# Mutating a nanobody against bacterial ribonuclease P protein

The starting design is a 123-residue nanobody modelled against the protein component of bacterial ribonuclease P. All structures and binding effects here are inferred by computation, and none has been measured.

Target sequence: MLPRGNRLTSKRDFERVKQKGTLFNKGSIGLSVYNRGDQKPTRVGIIVSLKVSKKAVDRNKIKRMIRESIRRKLDSFKKGYDIVFLTKTSIIDKDSKSVDGNIANLLERGGLVEK

Starting nanobody: QVQLQESGGGLVQAGGSLRLSCAASGRTDSVNAMGWFRQAPGKEREFVTAINWWFGSTNYADSVKGRFTISRDNAKNTAYLQMNSLKPEDTAVYYCAGTNRLVLDSRSQVNYWGQGTQVTVSS

The two are predicted to dock like this:
């Protein structure tokens, strides 16, 4: 689990990121980035649609894989963003190493990581 | 850079049908939704319809619901607009639009425009 302060939880906040964020793509993963313009912790949401798999076990496995990659990078996150990870159906065939690399790429391109 | 190539416009009698196409080329991985806007003489360019690439979800302006259907072919990076039961009020230049956002329902979200194609519906 991500720390509570780094979780995007409300329906309204998810919709704002989906509607107003800039969406970056790499492999089977997309990242929508919304700049809140404040200095509060960056919050993260993850969407794995039923189109990826109708089995909750599969969707939860994918969510865990993405969440673990994010957890390892969390210390380098800039503050002030709401971000949502999205997946294409092809994510079902990807391993954790491939997913981790794509997440790193997206965070850099989205401007989320400190250097 | 993304280029949008439109086709399929023309002249049709009221009650008729037309199908528009819009093919995306270049950095097509930056296009996350596509759709159409239209501009009648003396009016601002207005939203008609869009489809997003992630969920396949569609939205339509109220004036075209039930008459127009947007679809896509992911392999060809192409969106299609089937326009049925056309009315003289549908006469406009139709512009293909693309966005790097998940949602496309207003001009402010558009990153890429096509050149436009004339649709004329005579009574």

Numbering runs sequentially along each chain, without an antibody scheme. Residues belong to the binder unless labelled as the target's.

In CDR1, N32 hydrogen-bonds to target N25 and the backbone of target L23, D29 makes a backbone hydrogen bond to target N25, and R27 lies near the like-charged target R109. In CDR2, W54 covers target L23, N25, I29, G30 and L86 to K88, while F55 meets target S49, K51 and L86. In CDR3, N100 pairs backbone to backbone with target L23, L102 rests against target K18, L23 and L86, and V103 lies on target Q19. This design is the first lead.

## Variant 1: G56S, R101Y, V103A

With the starting design as the baseline, these mutations sharply lower predicted affinity. No reliable pose emerges. In CDR3, R101 grazes target Q19, K20 and G21 before becoming a neutral ring, and alanine offers less surface than valine to target Q19. G56 has no steady contact, though glycine may help CDR2 turn. The effects cannot be separated.

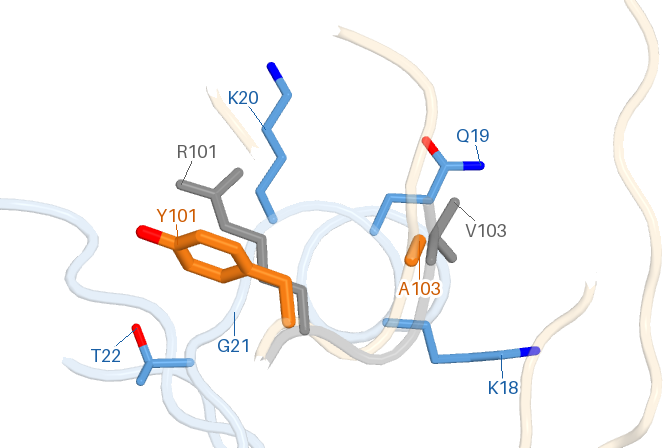
R101Y and V103A beside target K18 to T22, with old side chains in gray, new ones in orange and target residues in blue. These views use one predicted model apiece and draw its polar contacts as dashes; only those that persist from model to model count as bonds in the text.

## Variant 2: N32Y, F55W, L102W

The predicted effect of this set on binding is negative. The pose becomes uncertain. All the mutations enlarge contacting side chains, which could crowd the area around target L23 and L86. Tyrosine also lacks the compact amide with which N32 bonds to target L23 and N25.

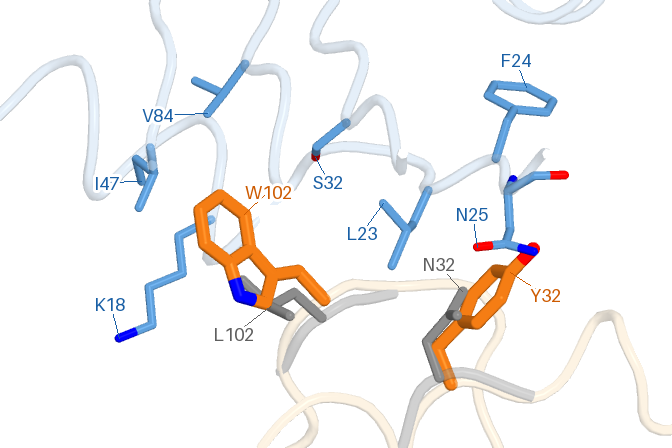
L102W and N32Y near target K18, L23, N25 and I47.

## Variant 3: D29S, W54Y, V103E

Applied to the current lead, these mutations are computed to disfavor binding strongly. The model cannot place the binder with confidence. Tyrosine is smaller than W54 and may cover less of the patch around target I29 and L86. However, glutamate also puts a charge where V103 meets target Q19, and serine replaces D29 beside target N25.

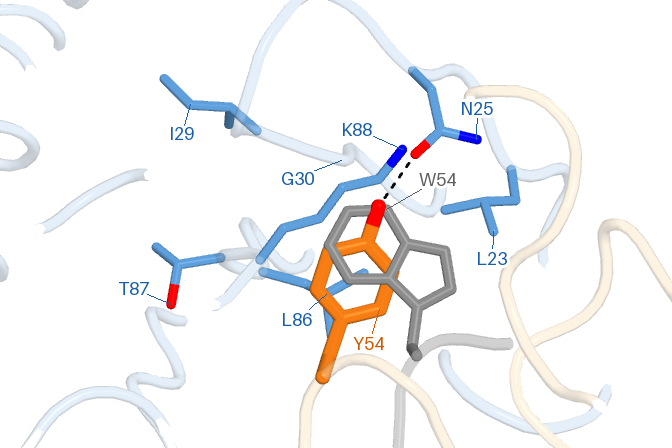
W54Y among target L23, N25, I29, G30 and L86 to K88.

## Variant 4: N32D, F55L, G56P

With these mutations, the binder is expected to hold the target less firmly. No dependable pose is found. Aspartate cannot donate a hydrogen bond as N32 can, leucine removes the ring beside target S49 and L86, and proline constrains the CDR2 backbone. Any of these could contribute.

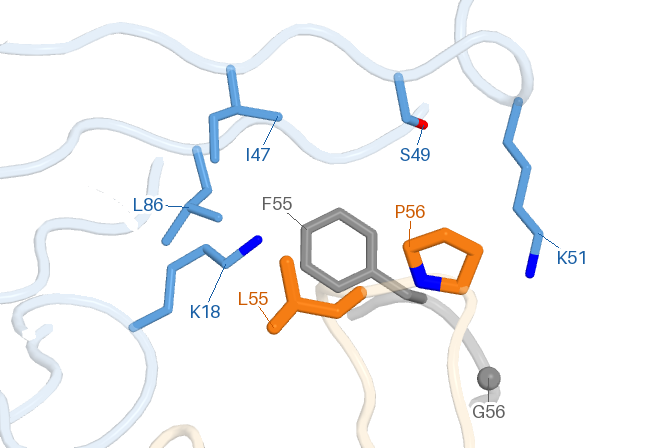
F55L and G56P near target I47, S49, K51 and L86.

## Variant 5: N32M, W54L, V103H

This variant is predicted to leave the binder far less able to bind. Its placement is unresolved. Methionine gives up the amide that bonds to target L23 and N25, leucine lacks the broad face of W54, and histidine brings a polar ring to target Q19. The binder thus changes in every CDR at once.

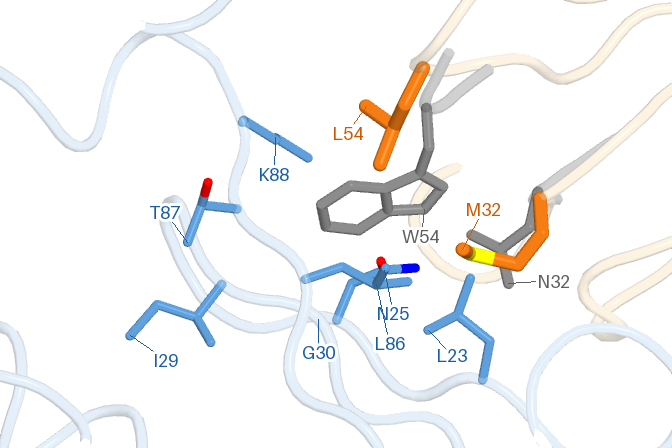
W54L and N32M, laid onto the earlier design's pose, near target L23, N25, I29 and L86.

## Variant 6: D29S, A33T, W53L

Relative to the current lead, these mutations lower predicted affinity. The pose is again uncertain. Only D29 has a steady contact, a backbone hydrogen bond to target N25, so the contacts explain little. Positions 33 and 53 might act indirectly through their neighbours N32 and W54.

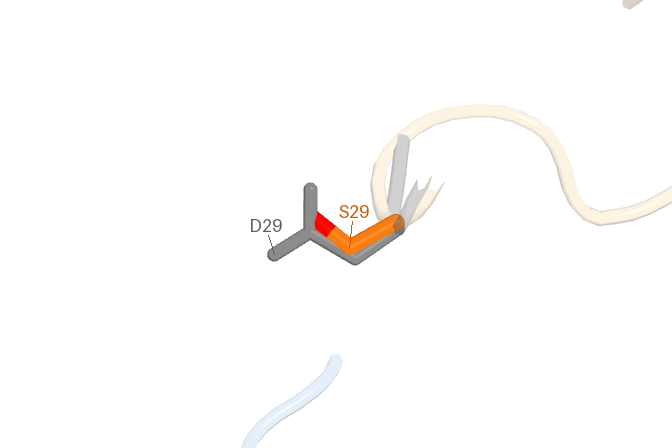
D29S laid onto the earlier design's pose, with no target residue close enough to be drawn.

## Variant 7: G56R, R101Y, Q109G

The computed effect on binding is strongly negative. No trustworthy pose results. R101 and Q109 only skim the area around target Q19, and G56 makes no steady contact. As in variant 1, both G56 and R101 are replaced, so loop shape or the loss of a flexible basic side chain may matter. The starting design remains the lead.

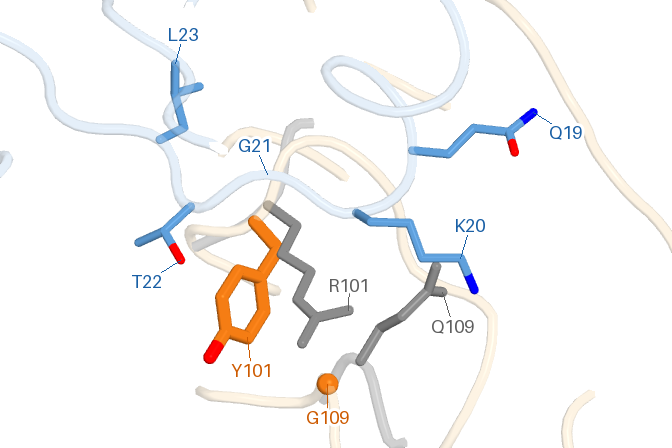
R101Y and Q109G near target Q19 to L23.

## Variant 8: N52Q, L102V, D105N

Applied to the current lead, this combination is predicted to favor binding. V102 gives up leucine's reach to target L86 but keeps target K18 and L23, and pairs with the backbone of target K18. R101 gains a hydrogen bond to the backbone of target Q19. Q52 and N105, at positions formerly without steady contact, brush target L23 and Q19 respectively.

Closer seating of CDR3 may outweigh the backbone bonds that D29 and F55 lose. No single mutation can be credited, and all are carried into the new lead.

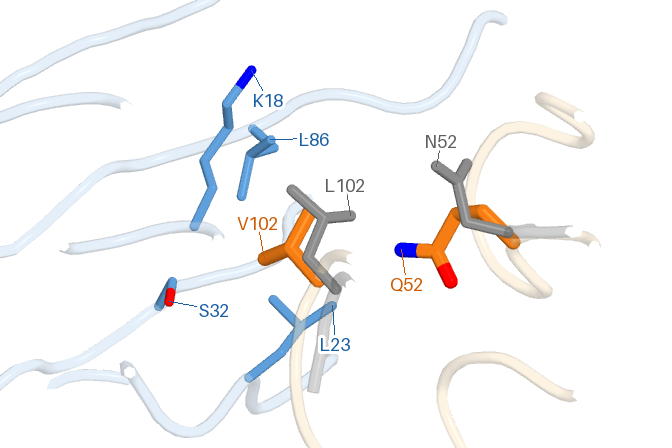
L102V and N52Q near target K18, L23, S32 and L86.

## Variant 9: V102L, V103T

With this pair, the binder is expected to hold the target about as firmly. L102 regains target L86, and T103, roughly valine's shape but with a hydroxyl, hydrogen-bonds to target Q19. Both positions lose their backbone pairing with target K18, and R101 loses its bond to target Q19. The gains and losses plausibly cancel, and the lead stays.

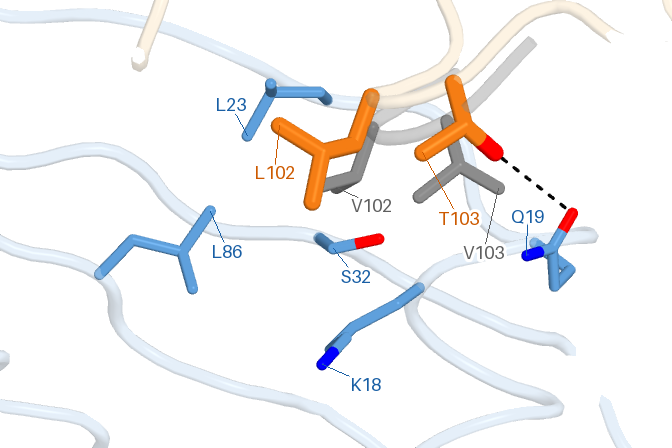
V102L and V103T near target K18, Q19, L23 and L86.

## Variant 10: W54Y, N100T, Q109T

This variant is computed to be far less able to bind. It has no reliable pose. The mutations shrink the ring covering target N25, I29, G30, T87 and K88, alter the residue paired with target L23, and shorten one near target Q19. Every replacement of W54 so far accompanies a large predicted loss, which implicates it without isolating it.

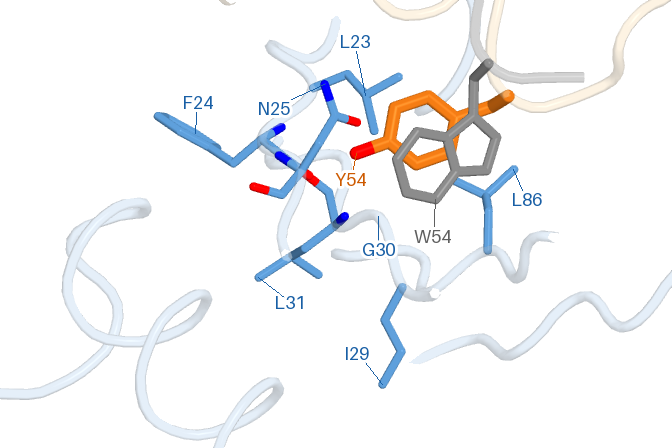
W54Y, laid onto the earlier design's pose, near target L23, N25, I29, G30 and L86.

## Variant 11: F55L, V102L

Against the current lead, this pair lowers predicted affinity. L55 loses phenylalanine's contact with target L86 and only grazes target K51. L102 reaches target L86 but loses the backbone pairing with target K18, while Q109 gains a hydrogen bond to target Q19. Since V102L also appears in the neutral variant 9, F55L may be the cost in this background, although V103T complicates that comparison.

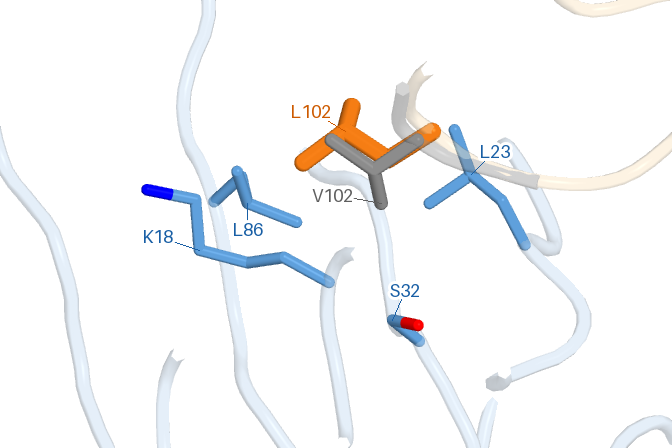
V102L near target K18, L23, S32 and L86.

## Variant 12: W53E, R101K

The predicted effect of this pair on binding is positive. K101 gives up arginine's bond to the backbone of target Q19 and lies along target K20 and G21. E53 comes lightly against target K88, where opposite charges could help, though no salt bridge appears.

F55 gains target K18 and I47, and Q109 bonds to target Q19, while W54 leaves target N25, I29 and G30. The benefit may come from this overall shift. Both mutations enter the lead.

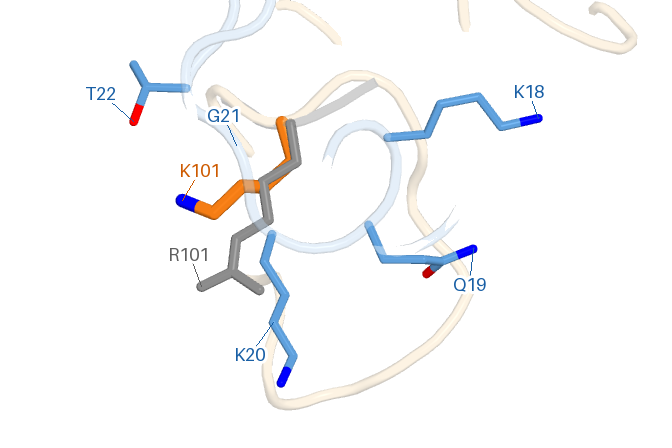
R101K beside target K18 to T22.

## Variant 13: F55W, N100T, K101R

Applied to the current lead, these mutations are computed to disfavor binding. W55 trades target K18 and I47 for target S49 and a backbone bond to target K51, keeping target L86. T100 preserves the pairing with target L23, R101 bonds again to the backbone of target Q19, and W54 gains target L23, I29 and G30. The contacts do not clearly explain the decline.

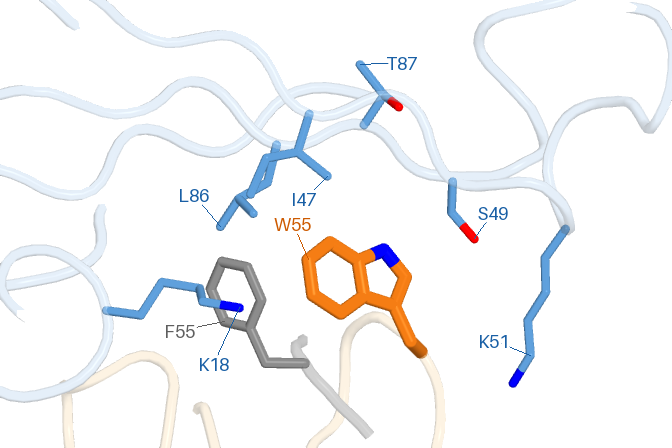
F55W, with the old binder laid onto the new pose, near target K18, I47, S49, K51 and L86.

## Variant 14: F55D, K101D, V102H

With this set, the binder is expected to hold the target much less firmly. No credible pose remains. Aspartate and histidine replace the hydrophobic side chains around target I47, L23 and L86, where burying polar groups is probably costly. K101D reverses the charge beside target K20 but also shortens the chain lying along it, so charge complementarity alone seems a poor guide.

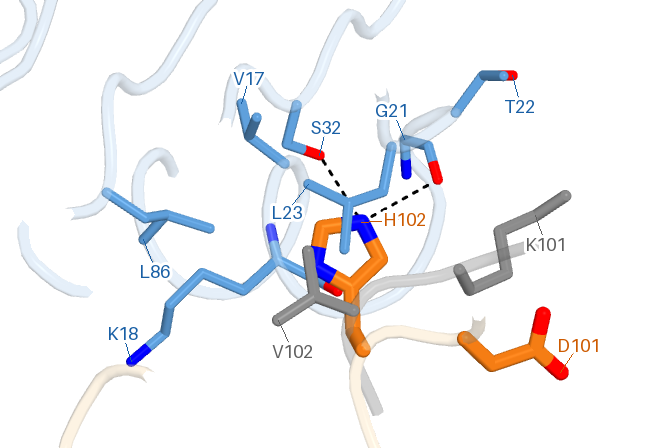
V102H and K101D near target K18, G21, T22, L23 and L86.

## Variant 15: E53L, F55L, V102L

This variant is predicted to be better able to bind. L53 has no steady contact, and L55 gives up target K18, I47 and L86, merely brushing target K88. L102 meets target K18, L23 and L86, as valine does in the preceding lead. The visible gain is at W54, which recovers target N25 and I29 and hydrogen-bonds to the backbone of target G27.

The changed neighbours may let W54 settle better. F55L and V102L fare worse in variant 11, alongside W53 and R101, so their effect appears to depend on context. This variant becomes the lead.

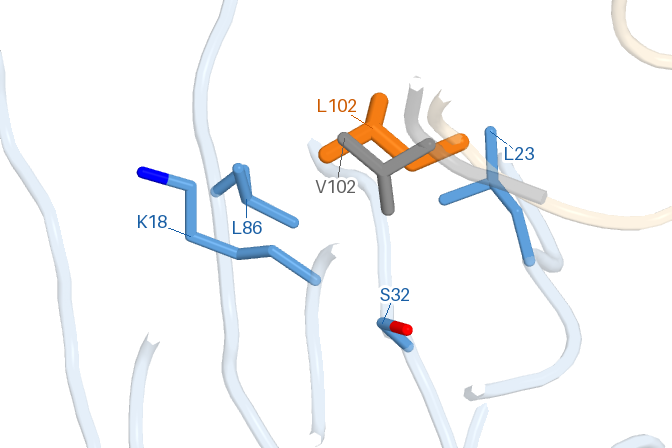
V102L near target K18, L23, S32 and L86.

## Variant 16: N32H, N100I

Compared with the current lead, this pair sharply lowers predicted affinity. H32 still touches target L23 but loses the hydrogen bond to its backbone. I100 loses both target T22 and the backbone pairing with target L23. W54 gains contact with target L23 but loses its bonds to target G27 and K88, and K101 leaves target K20. The two asparagines probably help align the binder along this strand.

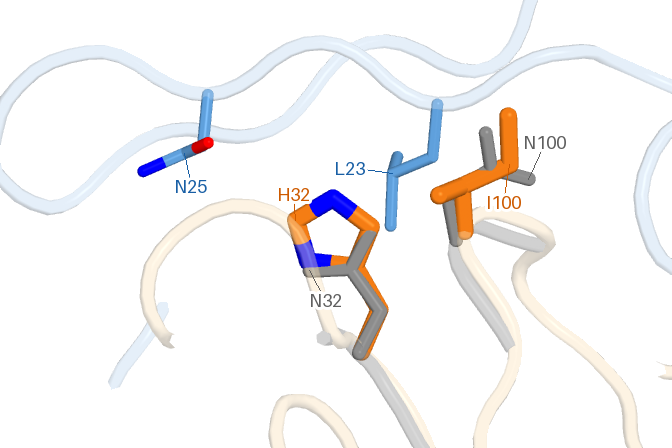
N32H and N100I, with the old binder laid onto the new pose, near target L23 and N25.

## Variant 17: N100S, L102W

The computed effect of this pair on binding is about neutral. S100 keeps the pairing with target L23 but loses target T22. W102 leaves target L23, keeps target K18 and L86, reaches target V17, S32 and V84, and pairs with the backbone of target G21. W54, K101 and V103 also gain contacts. The site evidently has room for tryptophan in this model, but the extra contact brings no net advantage, and the lead stays.

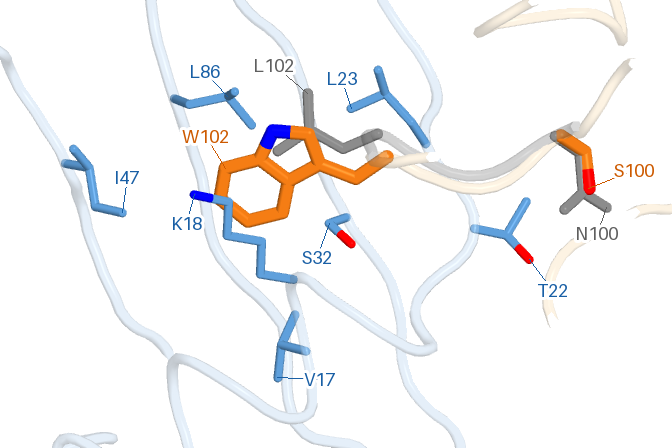
L102W and N100S near target V17, K18, T22, L23, S32 and L86.

## The final design and what the target favors

The best design overall is variant 15, with a confidently modelled interface and far better predicted binding than the start. It carries N52Q, W53L, F55L, R101K and D105N, with position 102 back at leucine.

Final nanobody: QVQLQESGGGLVQAGGSLRLSCAASGRTDSVNAMGWFRQAPGKEREFVTAIQLWLGSTNYADSVKGRFTISRDNAKNTAYLQMNSLKPEDTAVYYCAGTNKLVLNSRSQVNYWGQGTQVTVSS

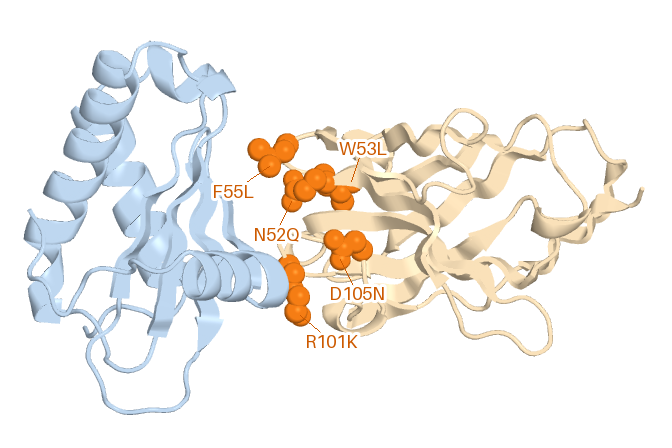
The whole final complex, with the target in pale blue, the binder in pale orange and side chains that differ from the start as orange spheres.

Because mutations always come in groups, preferences at single positions are inferences. The predictions favor tryptophan at 54, spread over target N25, I29, G30 and L86 to K88 and bonded to the backbone of target G27. They also favor hydrogen bonds to the strand at target L23, from asparagine at 32 and from the backbone at 100. Asparagine, serine and threonine at 100 all preserve that pairing.

Position 102 suits a hydrophobic side chain near target K18 and L86, with leucine, valine and tryptophan each workable in some background. Along the target helix, the predictions favor lysine at 101 against target K20, and valine or threonine at 103 and glutamine at 109 against target Q19. Leucines at 53 and 55 make little direct contact and may serve by accommodating W54.

The predictions argue against replacing W54, N32 or G56, placing tyrosine or aspartate at 101, or making 55 and 102 polar together. Additional contacts alone do not ensure a predicted gain.